# Antibody Fv variants against a DUF167 domain-containing protein

The target is a DUF167 domain-containing protein from *Candidatus* Binatus sp.

Target sequence: MTDPPNRRERAKPNDPSWMRIGVGEIVIDVSAQPRSSRRGVVRAGPQGLVIAVNSAPEKGKANDELIDYLADELRIPRAAIMMIRGATSRKKIIRIITHEPTRIAARLTRISNPE

Starting Fv, numbered sequentially along each chain: VH: QVQLQQSGAEVKKPGESLKISCEASGYTSILYLIGWVRQMPGKGLEWMGIIGIYYGLTRYSPPFQGQVTITADRSITTAYLEWSSLKASDTAMYYCARLERREIGYVMDPWGQGTLVTVSS VL: DIQMTQSPDSLAVSLGERATINCESSQTLVFFNFGLDALAWYQQKPGQPPKLLISWASTRESGVPDRFSGSGSGTSFTLTISSLQAEDVAVYYCQQDLFLPFTFGQGTRLEIK

This is the structural model for those sequences.
């Protein structure tokens, strides 16, 4: 799936408080809930996109599962997802490198409304 | 060691088209971002827009949307700023700069030397 | 868009004295939950392109003399030159990089008194 090169892109009037849409990237504010029986987005709001994972927090296992979850949901390579802050914290800043920032932003918005 | 080389000064008439260039050297990254800044004579800096070199994705400041076109040729790591029909009010110095991603935010570093565009009858 | 307003528009300071330039943003520049401000300061000497001095409101870039310092947080920021030297004659700009489109302050012209 490819968009034409040189496609013009307009800034959206209001980004969600947990998401910043850049050029060739999206940055999100994530709060991890490790040791959960559920896996996936719990809620989204001013405190970030809250994502539950099954893994325990130690040894980076929860972080790995979080990245895998996002890669699967967004249908992007794991390598495109960088945890730039919060490796040892529940509160994290995650950078997603993408040539399709509009599609990724729409997908993130969609999953932020869990059923 | 990234360096940005801009094309030379231009003297044009209203209604003419123009395409100026910004060539990067010493940099090879898929995350390569070039921004354009206008400085009208005696005035401050105005952020015009940004392009990701590899995929051609652009974002414009609203006053410049539809007024200029930012493009790129990734094979020569060059960004372009283009007018289809120049106005006298386009007379300005035009800088390109790399947008360097920081852990949080962006900075413009380095800057090109500038391209002076003069549009007069 | 985030508006950036600098004060004063121009400033004359004697050699060796302290220069202070203020910058205000129309909204907070704090990045998410991490307490870092998405604000940079640039110096433009006559006839030259701008040069990055300070990022994250207070982080001095490599090669920038320690007489330059940045402070402030949220919506109010200050650039200070502790002992003005002749080569510091320039126009200084603040810029936010929190949200596209990025925006500059109108600039502050610094001269020797």
């Amino acid at each position: 799936m490819t968009d034409p090169p040189n496609r013009r892109e307009r800034a959206k009037p209001n980004d969600p408080s947990w998401m910043r849409i850049g050029v060739g990237e999206i940055v999100i504010d994530v709060s991890a809930q490790p040791r959960s029986s559920r896996r996936g987005v719990v809620r989204a709001g001013p405190q970030g996109l809250v994502i539950a994972v099954n893994s325990a927090p130690e040894k980076g296992k929860a972080n790995d599962e979080l990245i895998d979850y996002l890669a699967d949901e967004l249908r992007i390579p794991r390598a495109a997802i960088m945890m730039i802050r919060g490796a040892t914290s529940r509160k994290k800043i995650i950078r997603i490198i993408t040539h399709e920032p509009t599609r990724i932003a729409a997908r993130l918005t969609r999953i932020s409304n869990p059923e | 060691q990234v360096q940005l080389q801009q094309s030379g000064a231009e003297v044009k008439k209203p209604g003419e088209s123009l395409k100026i260039s910004c060539e990067a050297s010493g940099y090879t990254s898929i995350l390569y971002l070039i921004g354009w800044v206008r400085q009208m004579p005696g005035k401050g800096l105005e952020w015009m827009g940004i392009i990701g070199i590899y995929y051609g994705l652009t974002r414009y400041s609203p006053p410049f949307q539809g007024q200029v076109t930012i493009t790129a040729d990734r094979s020569i790591t060059t960004a372009y700023l283009e007018w289809s029909s120049l106005k006298a009010s386009d007379t300005a110095m035009y800088y390109c700069a790399r947008l360097e991603r920081r852990e949080i935010g962006y900075v413009m570093d380095p800057w090109g030397q500038g391209t002076l565009v003069t549009v007069s009858s | 868009d985030i508006q950036m307003t600098q004060s004063p528009d121009s400033l004359a300071v004697s050699l060796g004295e302290r220069a202070t330039i203020n910058c205000e943003s129309s909204q907070t520049l704090v990045f998410f939950n991490f307490g870092l401000d998405a604000l940079a300061w640039y110096q433009q000497k006559p006839g030259q392109p701008p040069k990055l001095l300070i990022s994250w409101a207070s982080t001095r870039e490599s090669g920038v003399p320690d007489r330059f310092s940045g402070s402030g947080s949220g919506t109010s920021f200050t650039l200070t030159i502790s002992s003005l030297q002749a080569e510091d004659v320039a126009v200084y700009y603040c810029q936010q990089d929190l949200f596209l489109p990025f925006t500059f302050g109108q600039g502050t012209r610094l001269e020797i008194k």

All structures and binding outcomes described here are computed predictions, not measurements.

## CDR-H2 and CDR-H3

The first variant carries heavy-chain T58→S, in CDR-H2, where the threonine hydrogen-bonds to the backbone of target R7. For this variant, binding probably deteriorates relative to the starting design. No reliable pose emerges. Serine keeps the hydroxyl, so threonine's branched shape may help hold the bond in place.

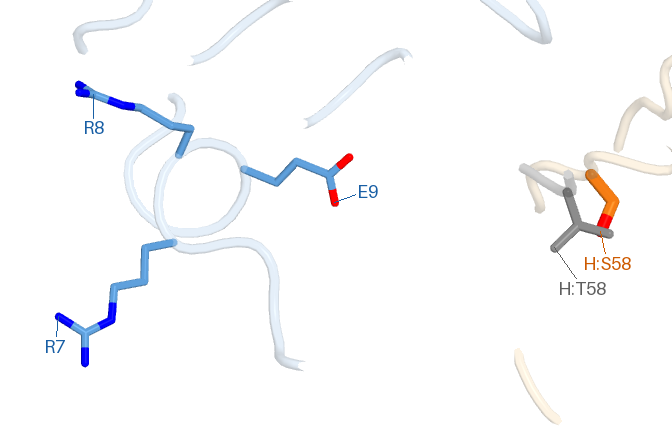
Heavy-chain T58→S beside target R7, R8 and E9, with the old side chain in gray, the new one in orange and target residues in blue. In every panel, a dashed line is a polar contact in that particular model; some don't hold up in repeat predictions, and the text doesn't count them.

Heavy-chain T58→Y replaces the same partner of target R7 with an aromatic residue. Compared with the starting design, it is predicted to be far worse. The pose is again uncertain. Tyrosine carries its hydroxyl much farther out, and the two variants together suggest that the site suits threonine's particular geometry.

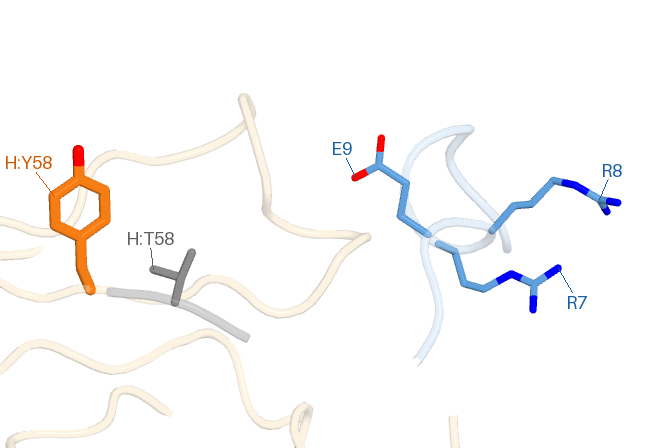
Heavy-chain T58→Y beside target R7, R8 and E9.

In CDR-H3, heavy-chain Y106→R replaces a tyrosine that rests against target E25 and hydrogen-bonds to it. The variant shows a large predicted loss of affinity and cannot be placed with confidence. Arginine could in principle pair with glutamate, but heavy-chain R101 already does so, and the rigid ring may be more useful than another positive charge.

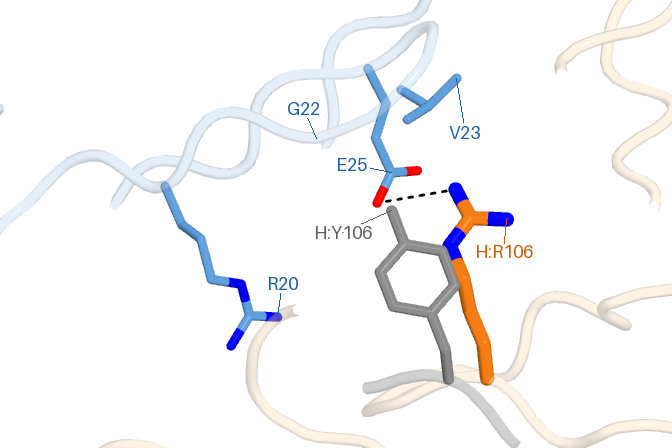
Heavy-chain Y106→R with target R20, G22, V23 and E25.

Heavy-chain G52→N adds a side chain in CDR-H2, where glycine only grazes target V23. Introduced into the binder, it gives an improved predicted affinity, and this variant becomes the best design so far. The asparagine lies against target V23 and hydrogen-bonds to its backbone. Heavy-chain L57 also reaches V23 and heavy-chain Y55 meets target T98, while heavy-chain L33, R59 and R101 give up their V23 contacts. The amide probably fills unused space and satisfies an exposed backbone group of the target loop.

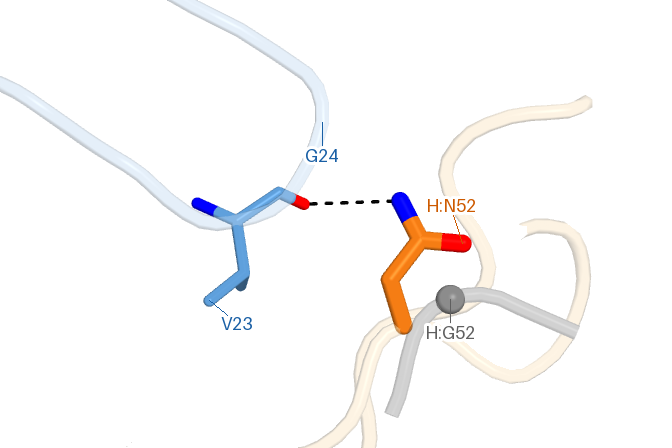
Heavy-chain G52→N with target V23 and G24.

The next variant combines heavy-chain R101→S/light-chain F99→L. The arginine forms a salt bridge with target E25 while touching the like-charged target R95, and the CDR-L3 phenylalanine contacts target D15 and R20. Per the model, the pair probably lowers affinity sharply. No dependable pose results. Serine is likely too short to engage E25, but the effects of the two edits cannot be separated.

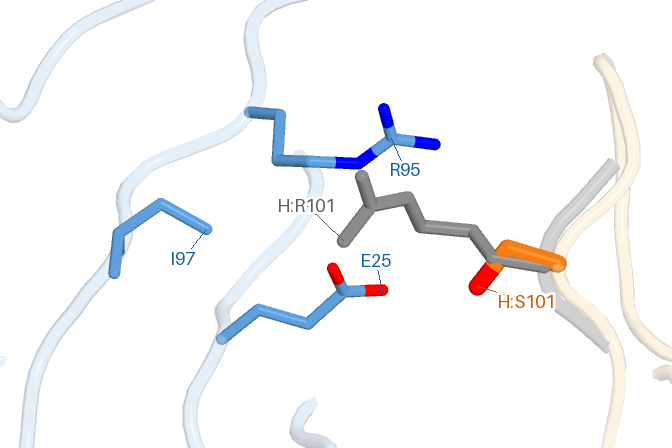
Heavy-chain R101→S, laid onto the earlier design's pose, with target E25, R95 and I97.

Heavy-chain Y55→K replaces a CDR-H2 ring that covers target G24, T98 and H99. Should this edit be made, recognition of the target is expected to deteriorate greatly. The model settles on no clear arrangement of the complex. A flexible, charged lysine is probably a poor substitute for a flat surface spanning these two target loops.

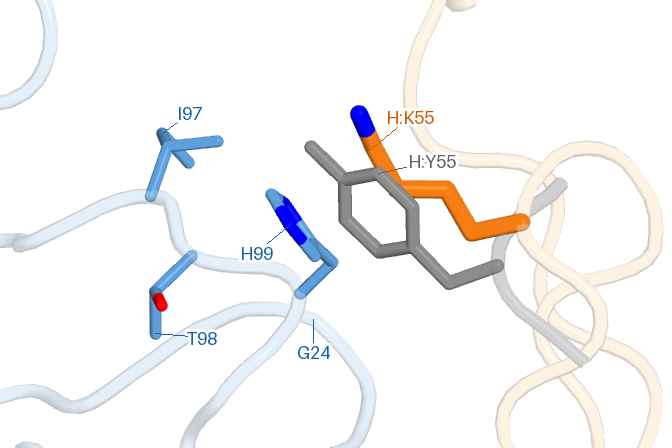
Heavy-chain Y55→K with target G24, I97, T98 and H99.

## CDR-L3 and the heavy-chain loops

Heavy-chain E103→G/light-chain L100→V alters a CDR-H3 glutamate that is salt-bridged to target R85 and a CDR-L3 leucine that sits against target G22. For this variant, binding probably weakens. Neither new residue holds a consistent target contact, and the pose shifts. Heavy-chain R59 regains target V23, heavy-chain I104 makes a backbone hydrogen bond to target R20, and light-chain F32 loses R20. Both the missing charge pair and the shorter side chain could contribute.

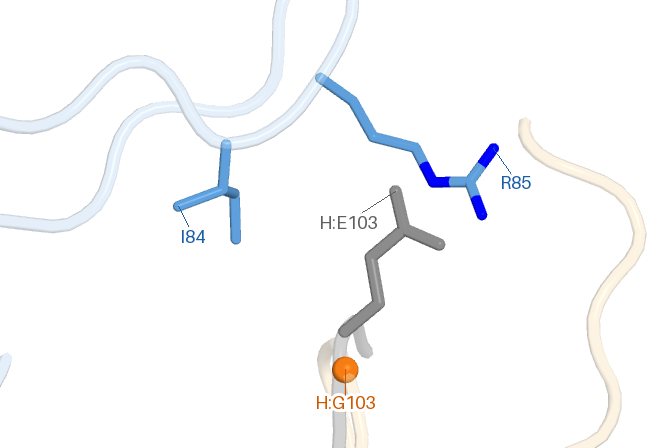
Heavy-chain E103→G with target I84 and R85.

Heavy-chain L57→D/light-chain L100→I changes the CDR-H2 leucine that contacts target V23, H99 and P101, along with the leucine at target G22. Against the best design so far, it is predicted to be much worse. The aspartate only brushes target V23, G24 and H99, and the isoleucine meets V23 instead of G22. In the shifted pose, heavy-chain N52 loses its hold on V23 and heavy-chain Y55 leaves G24, although heavy-chain R101 and Y106 settle against target E25. A charge on this largely nonpolar patch is a plausible cause, but it is not tested alone.

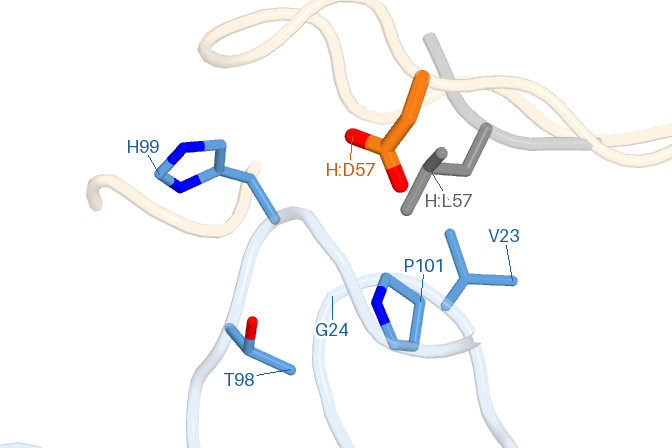
Heavy-chain L57→D with target V23, G24, T98, H99 and P101.

Light-chain L100→N changes only the leucine that rests on target G22. The variant shows a predicted loss of affinity. Asparagine makes no lasting contact with the target. Since valine and isoleucine also miss G22 in their variants, leucine's shape, as well as its nonpolar character, probably suits this spot.

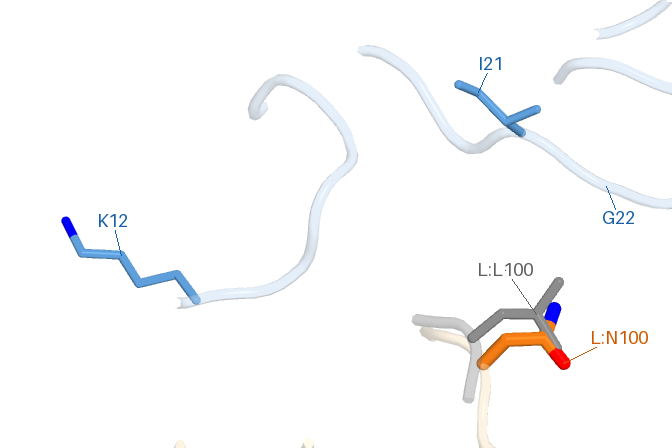
Light-chain L100→N with target K12, I21 and G22.

## CDR-L1 and the target strands

Light-chain F32→G/F99→T removes two aromatic rings. Light-chain F32, in CDR-L1, spreads across target W18, M19, R20, V27, I28, D29 and I93, while light-chain F99 touches target D15 and R20. Introduced together, the edits give a higher predicted affinity, making this the best design so far. The threonine hydrogen-bonds to target R20, and the glycine just skims target D29. The pose shifts, and light-chain F31 takes over contacts with target W18, M19 and I28. One ring may be enough for this surface, and a hydroxyl may suit R20, but neither edit can be credited alone.

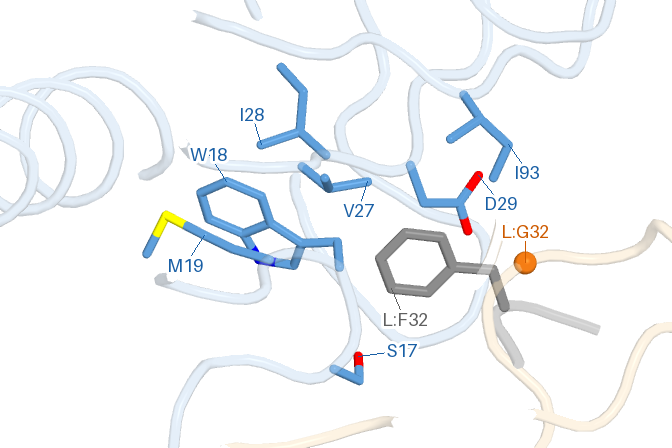
Light-chain F32→G with target S17, W18, M19, V27, I28, D29 and I93.

Heavy-chain R101→H/light-chain N33→D replaces the salt-bridge partner of target E25 and an asparagine in marginal contact with target K91. Per the model, the pair probably leaves affinity about the same, and it is not carried forward. Histidine hydrogen-bonds to E25 and lies against target R95, while aspartate forms a salt bridge with K91. Heavy-chain E103 adds contacts with target I84 and R95, and heavy-chain Y106 leans on E25. The new salt bridge may offset the lost one, or both edits may be nearly neutral.

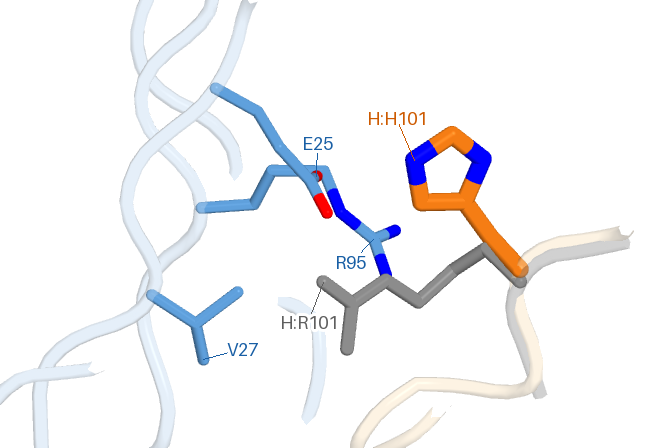
Heavy-chain R101→H with target E25, V27 and R95.

Light-chain V30→D changes a CDR-L1 residue that has no stable target contact. With this edit made, recognition of the target is expected to improve, and the variant becomes the best design so far. The aspartate also stays clear of the target. Elsewhere, heavy-chain R102 and E103 gain backbone hydrogen bonds to target R95, and heavy-chain Y106 rests against target E25. Direct contacts do not explain the result, though an effect on loop shape or long-range attraction to the target's basic residues is possible.

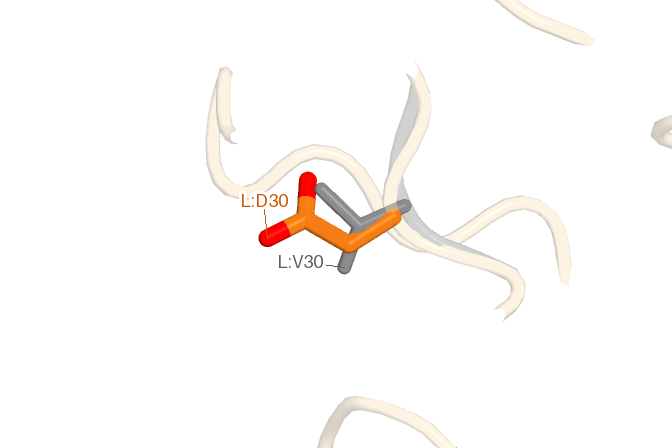
Light-chain V30→D, with no target residue close enough to be drawn.

Light-chain F34→S removes a CDR-L1 ring that contacts target D29, R85, K91, K92 and I93. For this variant, binding probably persists largely unchanged, and the edit is not kept. Serine touches target R85 and makes a backbone hydrogen bond to it. Light-chain F31 reaches target I93, and heavy-chain R101 and E103 settle against target E25 and R85, respectively. Light-chain G32 loses its backbone bond to target K91, and heavy-chain Y106 loses its packing with E25. These exchanges appear to balance, suggesting that the ring is dispensable despite its broad contact.

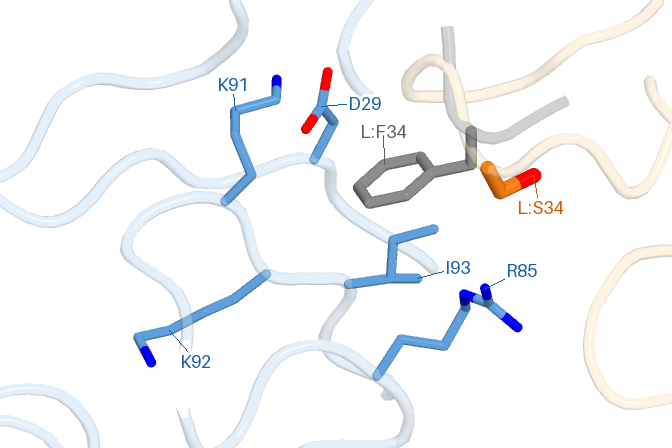
Light-chain F34→S with target D29, R85, K91, K92 and I93.

## CDR-H2 and the target V23 loop

Heavy-chain N52→F/Y55→F replaces the asparagine bonded to the backbone of target V23 and the tyrosine over target G24, T98 and H99. Relative to the best design so far, the variant is predicted to be far worse. Heavy-chain F52 contacts V23 and G24 without a hydrogen bond, and heavy-chain F55 contacts target I97, T98 and H99. The pose shifts: heavy-chain L33 gains V23, but heavy-chain L57 loses V23 and target P101, and heavy-chain I104 loses target I93. A bulky ring at position 52 may displace the loop, although the missing tyrosine hydroxyl could also matter.

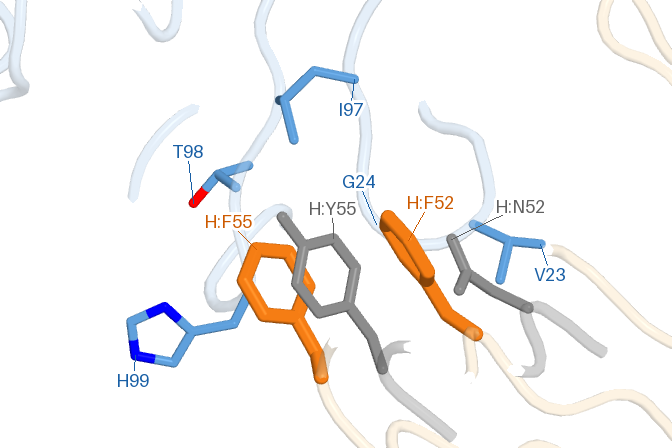
Heavy-chain N52→F/Y55→F with target V23, G24, I97, T98 and H99.

## What the target favors

The best design overall carries heavy-chain G52→N and light-chain V30→D/F32→G/F99→T. It is predicted to bind far better than the starting design, with a confidently modelled interface.

Final sequence: VH: QVQLQQSGAEVKKPGESLKISCEASGYTSILYLIGWVRQMPGKGLEWMGIINIYYGLTRYSPPFQGQVTITADRSITTAYLEWSSLKASDTAMYYCARLERREIGYVMDPWGQGTLVTVSS VL: DIQMTQSPDSLAVSLGERATINCESSQTLDFGNFGLDALAWYQQKPGQPPKLLISWASTRESGVPDRFSGSGSGTSFTLTISSLQAEDVAVYYCQQDLTLPFTFGQGTRLEIK

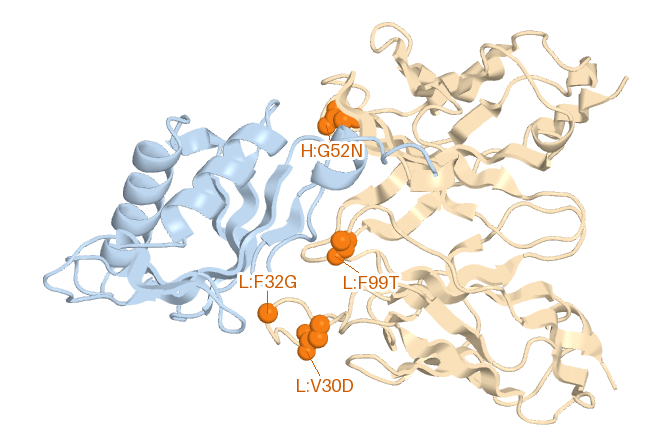
The whole final complex, with the target in pale blue, the binder in pale orange and side chains that differ from the start as orange spheres.

In CDR-H2, the predictions favor a small hydrogen-bonding side chain at heavy-chain 52 for the backbone of target V23. They also favor tyrosine at heavy-chain 55 and leucine at 57 over the target surface around H99, and threonine at 58. In CDR-H3, they favor heavy-chain Y106 and a polar residue at 101 long enough to reach target E25. Heavy-chain E103 pairs with target R85, and the loop's backbone bonds to target R95.

On the light chain, the favored arrangement has F31 across the target surface from W18 to D29, glycine at 32 together with threonine at 99 for target R20, and leucine at 100 against target G22. Aspartate is preferred to valine at light-chain 30, while position 34 tolerates serine.

The predictions argue against lysine at heavy-chain 55, arginine at 106, serine or tyrosine at 58, and asparagine at light-chain 100. On the weaker evidence of paired edits, they also disfavor a bulky ring at heavy-chain 52, a negative charge at 57, and very short side chains at 101 and 103.